The target is an N-acetyltransferase domain-containing protein from Alkalibacterium.

Target sequence: MYLIPIEQLEHKDIRKMKRLNREAFPKVERIAFDVLAELSKTDQFDFLACKDDERFIGFFLIAKNKADAYLIFFAIAKRYRSKGYGGATFIALQEYYPSKQIVLDLEEMTDEAPNIKQREVKKEFYRRIGFMETGYDLQYANKRFELLCNKEGFNKESFRTLLDEIKDIVNTIKAEKFEPVITGRKVL

Starting minibinder sequence: GLGDADSKEIVDAIIDNAKKVIKEIKEAIKKGKANKKDMRRILLLLKLALLKLAKELEEGGDDEEIEDDLEDVKDLINEIRSLMRAIFVN

Predicted structure:
């Protein structure tokens, strides 16, 4: 399992990334592929394919600076879901950013009560692959997300610096207003 | 939707603002009084917004006004690309 930037991909794998972007995200949440490709040309974003030999497994969109990497999007191709590839992709992600605090978020599903079990399963998955509770939430667009990171002693100010650097870009490309606030974690 | 009157006014305003911003940046560069970092950021944000709009217009159907707006958006994207390459990228 390895990660490769879109700029280094062959056309066959680019077509698979385009198809996965259309299939994995509802239209209202989907970012146009040409926007993602343009972001990858900057030093602030990586658009990475996940591959196992010649097999296209999925992709990451990562916002980054020297200290932090923030997971914006992650998708696995449908045929490889629920087959253990998720763990291998995150191991590859940690190897790609060996010195960075990697941050991800887990949505509190406030509108849909049946998602509590799915959230618990996903959180336990992240814990098993080395992500830890930070004690903080991320809030924007009337939504709340639990923050997890790959390091003990979550550096909140480091992550806030990354958010400040990218918020104009993310606010431009997302349908929902992106004015993120880091708050202490609230349970219930 | 892109087909209603409020959406058309919003699209036209985006296009007109992009033309104005590009013209102002070109003038500032000619005068040598421009902060290149700030201009690079403004042009990037403008390009991203136009790429998003182009995708929405492509999905809006075969209306002649939508097609005219899409052509204008594509021209502006190309103009920004050329401007960024000629001035900021080696």
């Amino acid at each position: 399992m390895y990660l490769i930037p879109i700029e280094q991909l062959e056309h066959k794998d680019i077509r698979k990334m385009k198809r996965l972007n259309r299939e994995a995200f509802p239209k209202v949440e989907r970012i146009a592929f040409d926007v993602l490709a343009e972001l990858s040309k900057t030093d602030q974003f990586d658009f990475l394919a996940c591959k196992d030999d010649e097999r296209f497994i999925g992709f990451f969109l990562i916002a980054k600076n020297k200290a932090d990497a923030y997971l914006i999007f992650f998708a696995i191709a449908k045929r490889y879901r629920s087959k253990g590839y998720g763990g291998a992709t995150f191991i590859a992600l940690q190897e790609y950013y060996p010195s960075k605090q990697i941050v991800l978020d887990l949505e509190e599903m406030t509108d849909e009560a049946p998602n509590i079990k799915q959230r618990e399963v996903k959180k336990e998955f992240y814990r098993r692959i080395g992500f830890m509770e930070t004690g903080y939430d991320l809030q924007y667009a009337n939504k709340r997300f639990e923050l997890l990171c790959n390091k003990e002693g979550f550096n909140k100010e480091s992550f806030r610096t990354l958010l400040d650097e990218i918020k104009d870009i993310v606010n431009t490309i997302k349908a929902e207003k992106f004015e993120p606030v880091i708050t202490g974690r609230k349970v219930l | 939707g892109l087909g209603d009157a409020d959406s058309k006014e919003i699209v036209d305003a985006i296009i007109d603002n992009a033309k104005k911003v590009i013209k102002e940046i070109k003038e500032a560069i000619k005068k040598g009084k421009a902060n290149k970092k700030d201009m690079r950021r403004i042009l990037l944000l403008l390009k991203l917004a136009l790429l998003k709009l182009a995708k929405e217009l492509e999905e809006g159907g075969d209306d002649e006004e939508i097609e005219d707006d899409l052509e204008d958006v594509k021209d502006l994207i190309n103009e920004i690309r050329s401007l960024m390459r000629a001035i900021f990228v080696n």

All structures and binding effects here, however plausible, are computed predictions rather than measurements.

What do the binder edits Arg41Ala and Leu45Phe do to complex formation with the target?

Prediction: Complex formation is strongly disfavoured relative to the template, the best design so far, which here is the starting one. In the template's second helix, Arg41 hydrogen-bonds to the target's Gln44 and Glu165 backbone, forms a salt bridge with Asp168 and rests against Ile169. Binder Leu45 also lies against Asp168 and Ile169. The variant has no reliable bound structure. Alanine cannot make arginine's polar bonds and phenylalanine may crowd the site, but their effects cannot be separated.

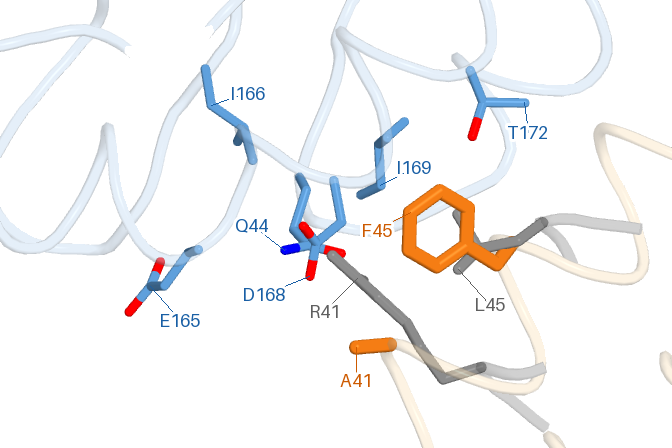
Arg41Ala and Leu45Phe near target Gln44, Glu165, Asp168 and Ile169, with old side chains in gray, new ones in orange and target residues in blue. Each close-up shows one of several predicted models, with close polar atoms joined by dashes; a bond that most other predictions lack is treated as absent in the text.

Would you expect Ala5Val, Asn17Glu and Val21Thr to help this binder engage the target?

Prediction: No, they should hinder engagement severely. All three sit in the first helix, without lasting target contacts, yet the variant cannot be placed on the target with confidence. The contacts do not explain this; a disturbance of the binder's fold is one possibility.

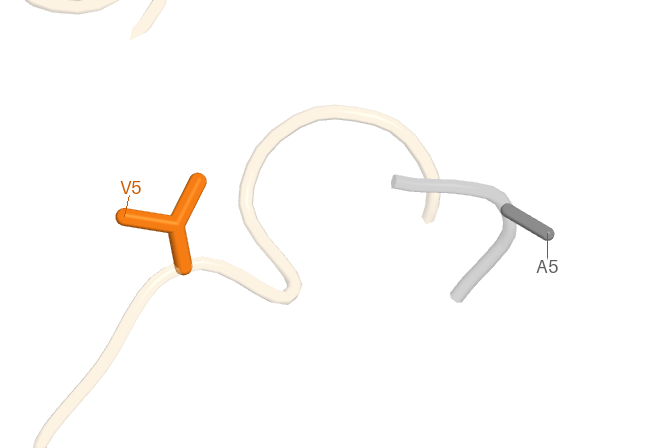
Ala5Val with the variant laid onto the template's pose, where no target residue is near enough to draw.

Imagine a variant that differs from the template only by Ala49Lys, Lys52Gln and Glu59Asp. How would its affinity compare?

Prediction: Higher affinity is expected, and this variant becomes the template. In the second helix, Ala49 only grazes target Thr172, whereas the longer Lys49 lies against it. Lys52 brushes target Val35 and the stretch from Thr172 to Ala175, while Gln52 hydrogen-bonds to the backbone of Ala32 in a target loop. Asp59 gives up the salt bridge from Glu59 to target Lys27. The new contacts plausibly outweigh that loss, though no single edit can be credited.

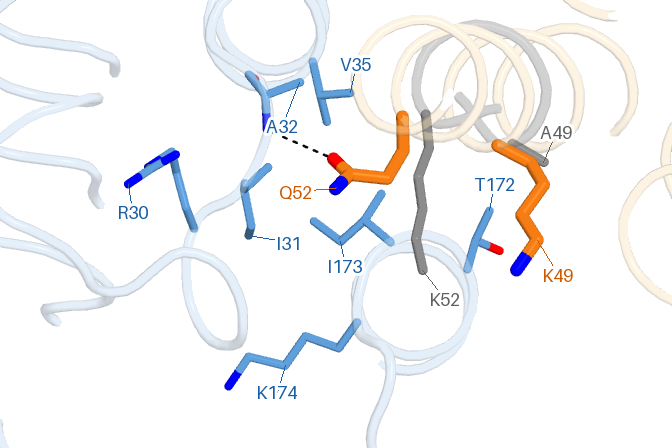
Lys52Gln and Ala49Lys near target Arg30, Ala32, Val35 and Thr172.

Do Lys47Arg and Asp59Glu leave binding intact?

Prediction: No, modelled binding is badly impaired, and the template stays. Binder Lys47 lies against target Glu38 and pairs with its charge, while Asp59 has no stable contact. Both edits preserve charge, yet no dependable complex emerges. Since the starting design accommodates Glu59, the broader tip of Arg47 is the likelier suspect, but this is only an inference.

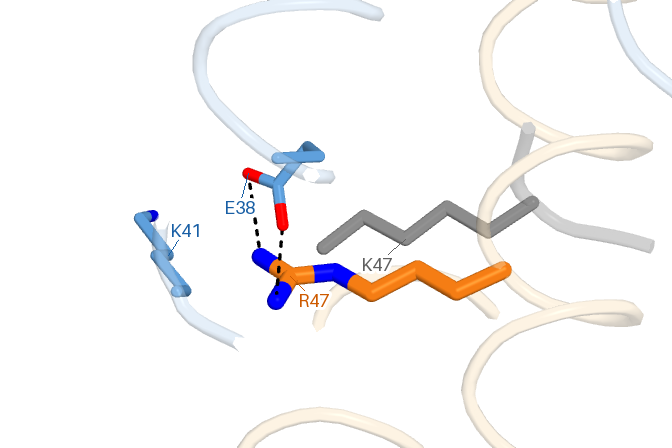
Lys47Arg near target Glu38 and Lys41.

Good or bad for binding: Leu45Arg with Leu48Phe?

Prediction: Very bad, by computation. Binder Leu45 touches target Asp168, Ile169 and Thr172, and Leu48 nestles among Glu38, Leu39, Ile169 and Ile173. The variant's placement is uncertain. A charge and a large ring may fit poorly on this largely hydrophobic surface between two target helices, so both leucines are kept.

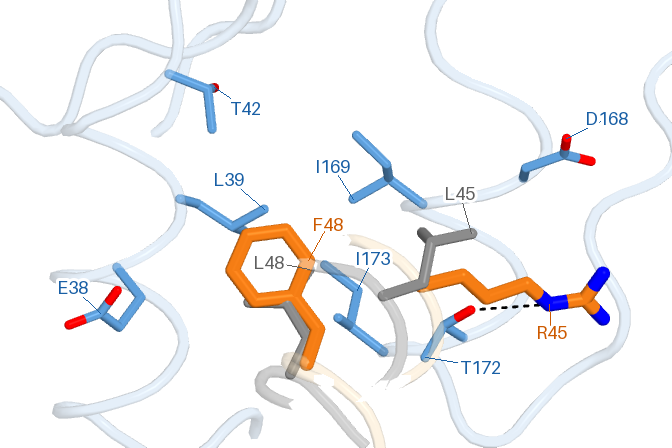
Leu48Phe and Leu45Arg near target Glu38, Leu39, Asp168, Ile169 and Ile173.

How do Leu44Thr and Leu45Phe affect complex formation?

Prediction: It is expected to be strongly disfavoured. In the template, Leu44 covers Thr42 in a target loop, and Leu45 meets Asp168, Ile169 and Thr172. The variant yields no trustworthy pose. Threonine offers less nonpolar surface and suits helices less well, while Phe45 now appears in a second much weaker variant, again with a companion edit.

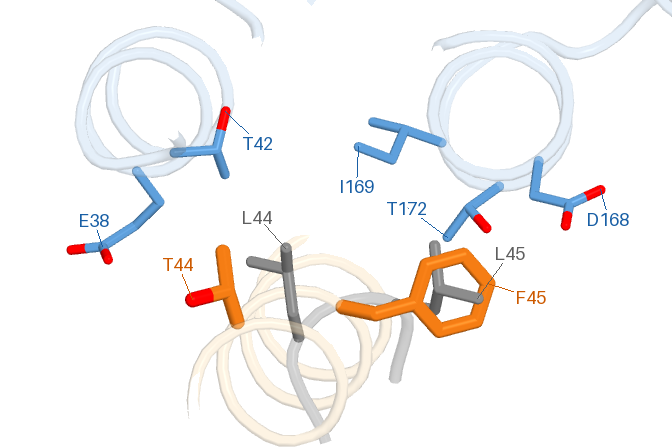
Leu45Phe and Leu44Thr near target Thr42, Asp168, Ile169 and Thr172.

Would you expect Gly1Asn and Met84Gln to help the binder engage the target?

Prediction: Yes, they should help, and both enter the template. Neither position 1, at the binder's tip, nor position 84, in its third helix, holds a target contact before or after. The interface offers no explanation for the gain.

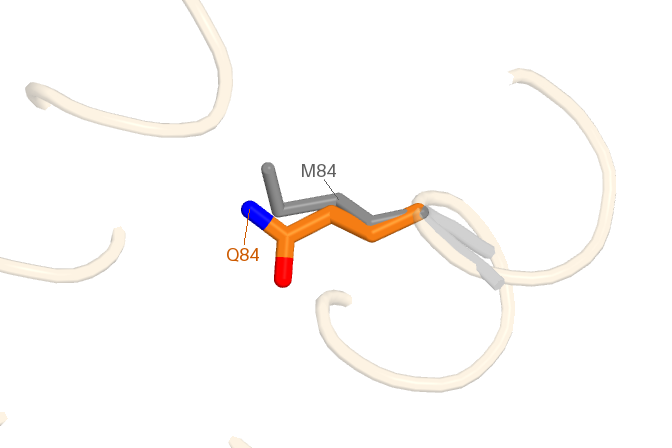
Met84Gln, with no target residue close enough to be shown.

Suppose the template gains only Lys55Gln and Glu65Lys. How would its affinity compare?

Prediction: Computed affinity is higher, making this the new template. Gln55, in the second helix, rests on target Ala32 just as Lys55 does, but carries no charge. Position 65, in the third helix, stays off the target with either residue. A change in charge distribution might matter, but the contacts do not account for the improvement.

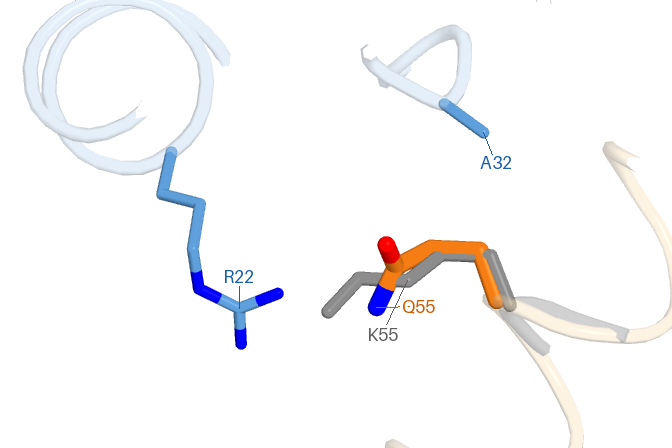
Lys55Gln near target Arg22 and Ala32.

Does binding survive Leu48Val and Lys49Ile?

Prediction: No, it is predicted to suffer greatly. The template's Leu48 reaches target Val35, Glu38, Leu39, Ile169 and Ile173, whereas Val48 meets only Val35 and Thr172. Ile49 keeps the contact that Lys49 makes with Thr172. Binder Gln52 also loses its hydrogen bonds to the backbone of target Arg30 and Ala32. Valine seems too short to fill the site, although two β-branched residues could also strain the helix.

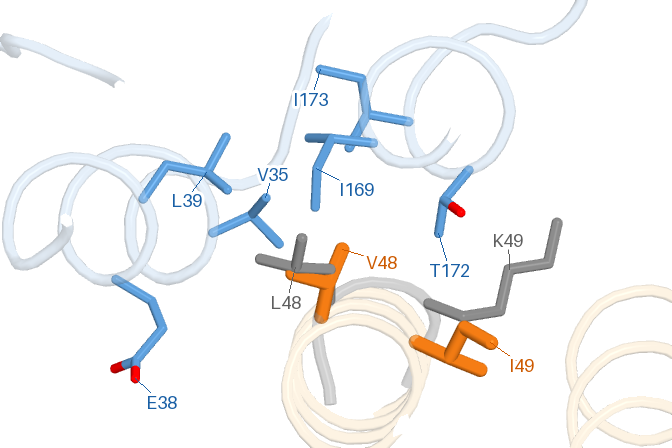
Leu48Val and Lys49Ile near target Val35, Leu39, Ile169, Thr172 and Ile173.

Good or bad for binding: Leu45Phe with Lys47Arg?

Prediction: Decidedly bad in the model. Phe45 touches the same three target residues as Leu45. Arg47 keeps the salt bridge to Glu38 and avoids Lys47's closeness to the like-charged target Lys41, but no longer packs against Glu38. Binder Asp59 gains a salt bridge to target Arg30. However, binder Arg41 loses both hydrogen bonds and its contact with Ile169, suggesting that bulkier neighbours dislodge it.

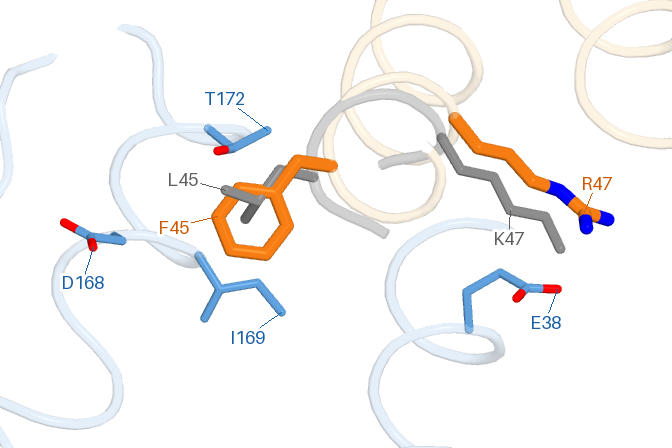
Leu45Phe and Lys47Arg near target Glu38, Asp168, Ile169 and Thr172.

What effect do Ile25Val and Asn78Lys have on complex formation?

Prediction: It is expected to be essentially unaffected, and the template stands. These positions, in the binder's first and third helices, make no persistent target contact in either form, which fits the neutral result.

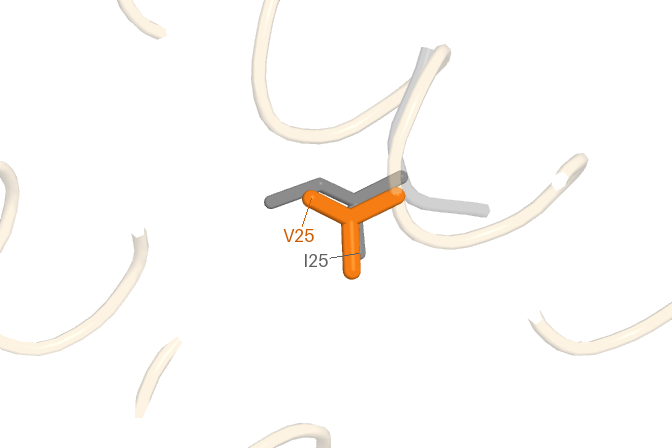
Ile25Val, with no target residue within drawing range.

Would you expect Glu27Ala, Lys47Leu and Ala54Lys to help engagement?

Prediction: No, modelled engagement seems unchanged, so the edits are not kept. Binder position 27 stays away from the target. Leu47 still lies against target Glu38, losing both the salt bridge and the like-charge encounter with target Lys41. Lys54 pairs with target Asp34, which Ala54 does not contact. Binder Arg81 now pairs with Glu38, though it too comes near Lys41. The new salt bridges may compensate for the lost one.

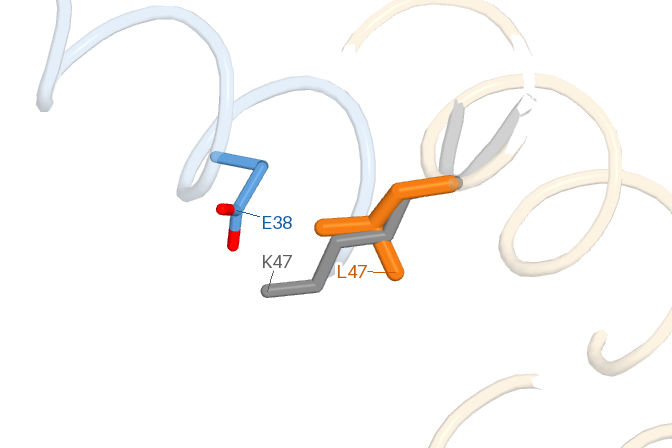
Lys47Leu beside target Glu38.

Picture the template with just Lys47Ser and Leu48Met. How would its affinity compare?

Prediction: Far lower affinity is expected, with no well-defined complex. Serine is probably too short to replace Lys47 against target Glu38. Methionine is hydrophobic, but its flexible, unbranched chain may not reproduce Leu48's fit among target Val35, Leu39, Ile169 and Ile173. Either edit or both could be responsible.

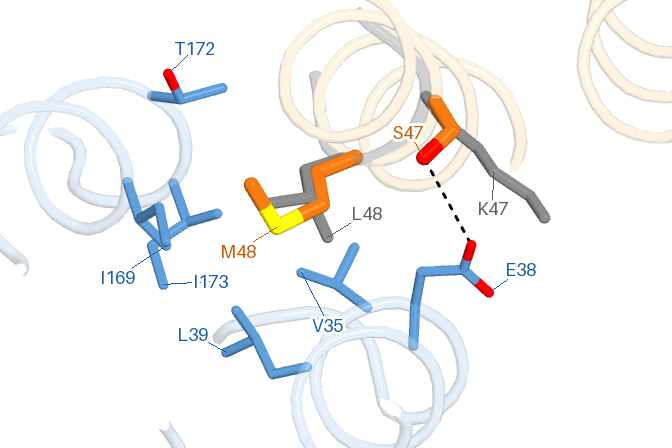
Leu48Met and Lys47Ser near target Val35, Glu38, Leu39, Ile169 and Ile173.

Do Leu44Phe and Leu51Ile leave binding intact?

Prediction: No, computed binding is weaker. Phe44 keeps Leu44's contact with target Thr42 and adds Ile169. Ile51 matches Leu51 in touching target Asp34, Val35 and Glu38, and binder Gln52 gains a contact with target Ile31. But binder Arg41 again loses its hydrogen bonds and its hold on Ile169. The new ring may compete with it for space.

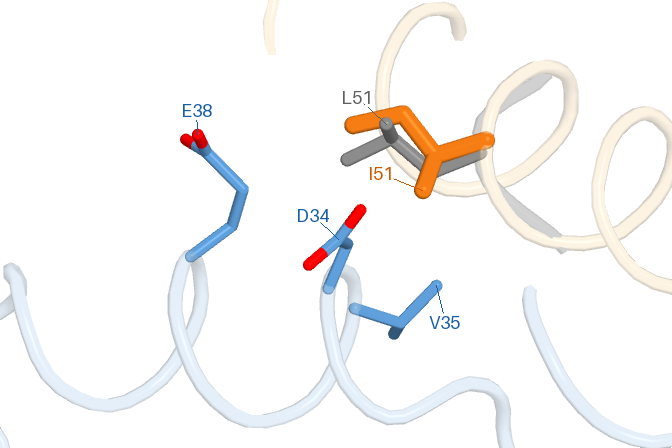
Leu51Ile near target Asp34, Val35 and Glu38.

Good or bad for binding: Arg41Gln with Leu51Tyr?

Prediction: Bad, as modelled. Shorter and uncharged, Gln41 only skims target Asp168, giving up Arg41's salt bridge, hydrogen bonds and packing. Tyr51 retains target Asp34 but loses Val35 and Glu38. A new salt bridge from binder Asp59 to target Arg30 apparently cannot make up the difference.

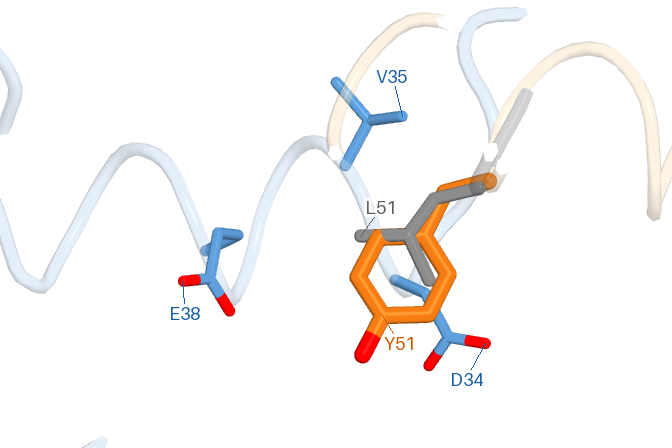
Leu51Tyr near target Asp34, Val35 and Glu38.

What do Arg41Asn and Leu45Asn do to complex formation?

Prediction: It is predicted to be heavily disfavoured. Asn41 holds none of Arg41's contacts, and Asn45 merely brushes target Ile169 and Thr172, where Leu45 packs. Binder Leu48 also loses Ile169, and Lys49 loses Thr172. Two short polar side chains seem unable to keep the binder seated on this target helix.

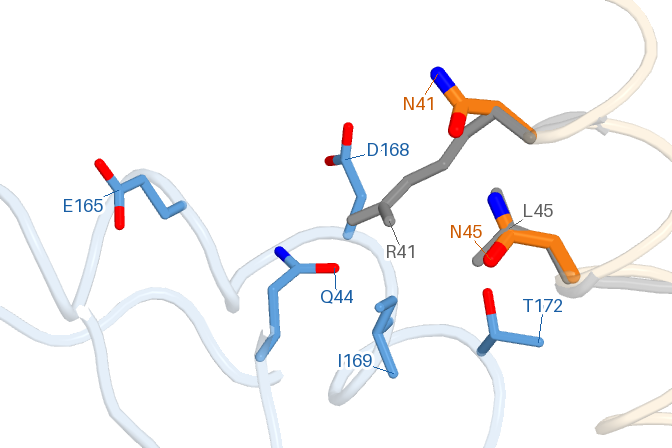
Arg41Asn and Leu45Asn near target Gln44, Glu165, Asp168, Ile169 and Thr172.

The best design overall carries Gly1Asn, Ala49Lys, Lys52Gln, Lys55Gln, Glu59Asp, Glu65Lys and Met84Gln. It is predicted to bind far better than the starting design, with a confidently modelled interface.

Final sequence: NLGDADSKEIVDAIIDNAKKVIKEIKEAIKKGKANKKDMRRILLLLKLKLLQLAQELEDGGDDEKIEDDLEDVKDLINEIRSLQRAIFVN

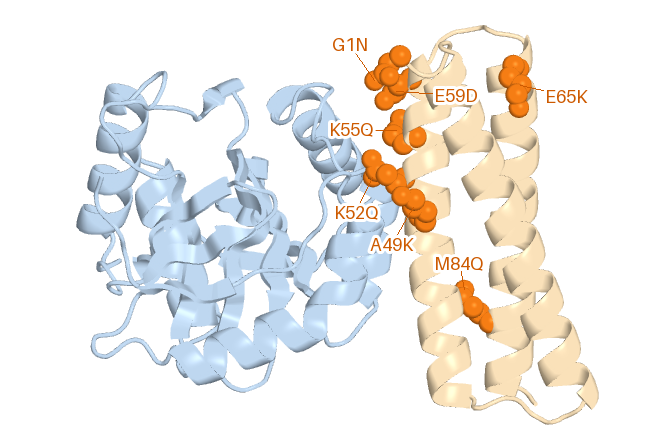
The whole final complex, with the target in pale blue, the binder in pale orange and side chains that differ from the start as orange spheres.

For this target, the predictions favour an interface carried by the binder's second helix. Arginine at 41 supplies the reach and charge to engage target Gln44, Glu165 and Asp168. Leucines at 44, 45, 48 and 51 supply moderately sized hydrophobic side chains, with Leu48 reaching both target helices. Lysine at 47 pairs with target Glu38, though leucine is tolerated there when other residues provide salt bridges. At the edge, the favoured design has lysine at 49 against target Thr172 and glutamines at 52 and 55 along the loop from Arg30 to Ala32.

The predictions discourage shortening Arg41, placing arginine or serine at 47, and replacing the four leucines, whether with aromatic, polar or other hydrophobic residues. Because the edits come in groups, these preferences describe patterns rather than isolated effects, and positions away from the interface can shift predicted binding too.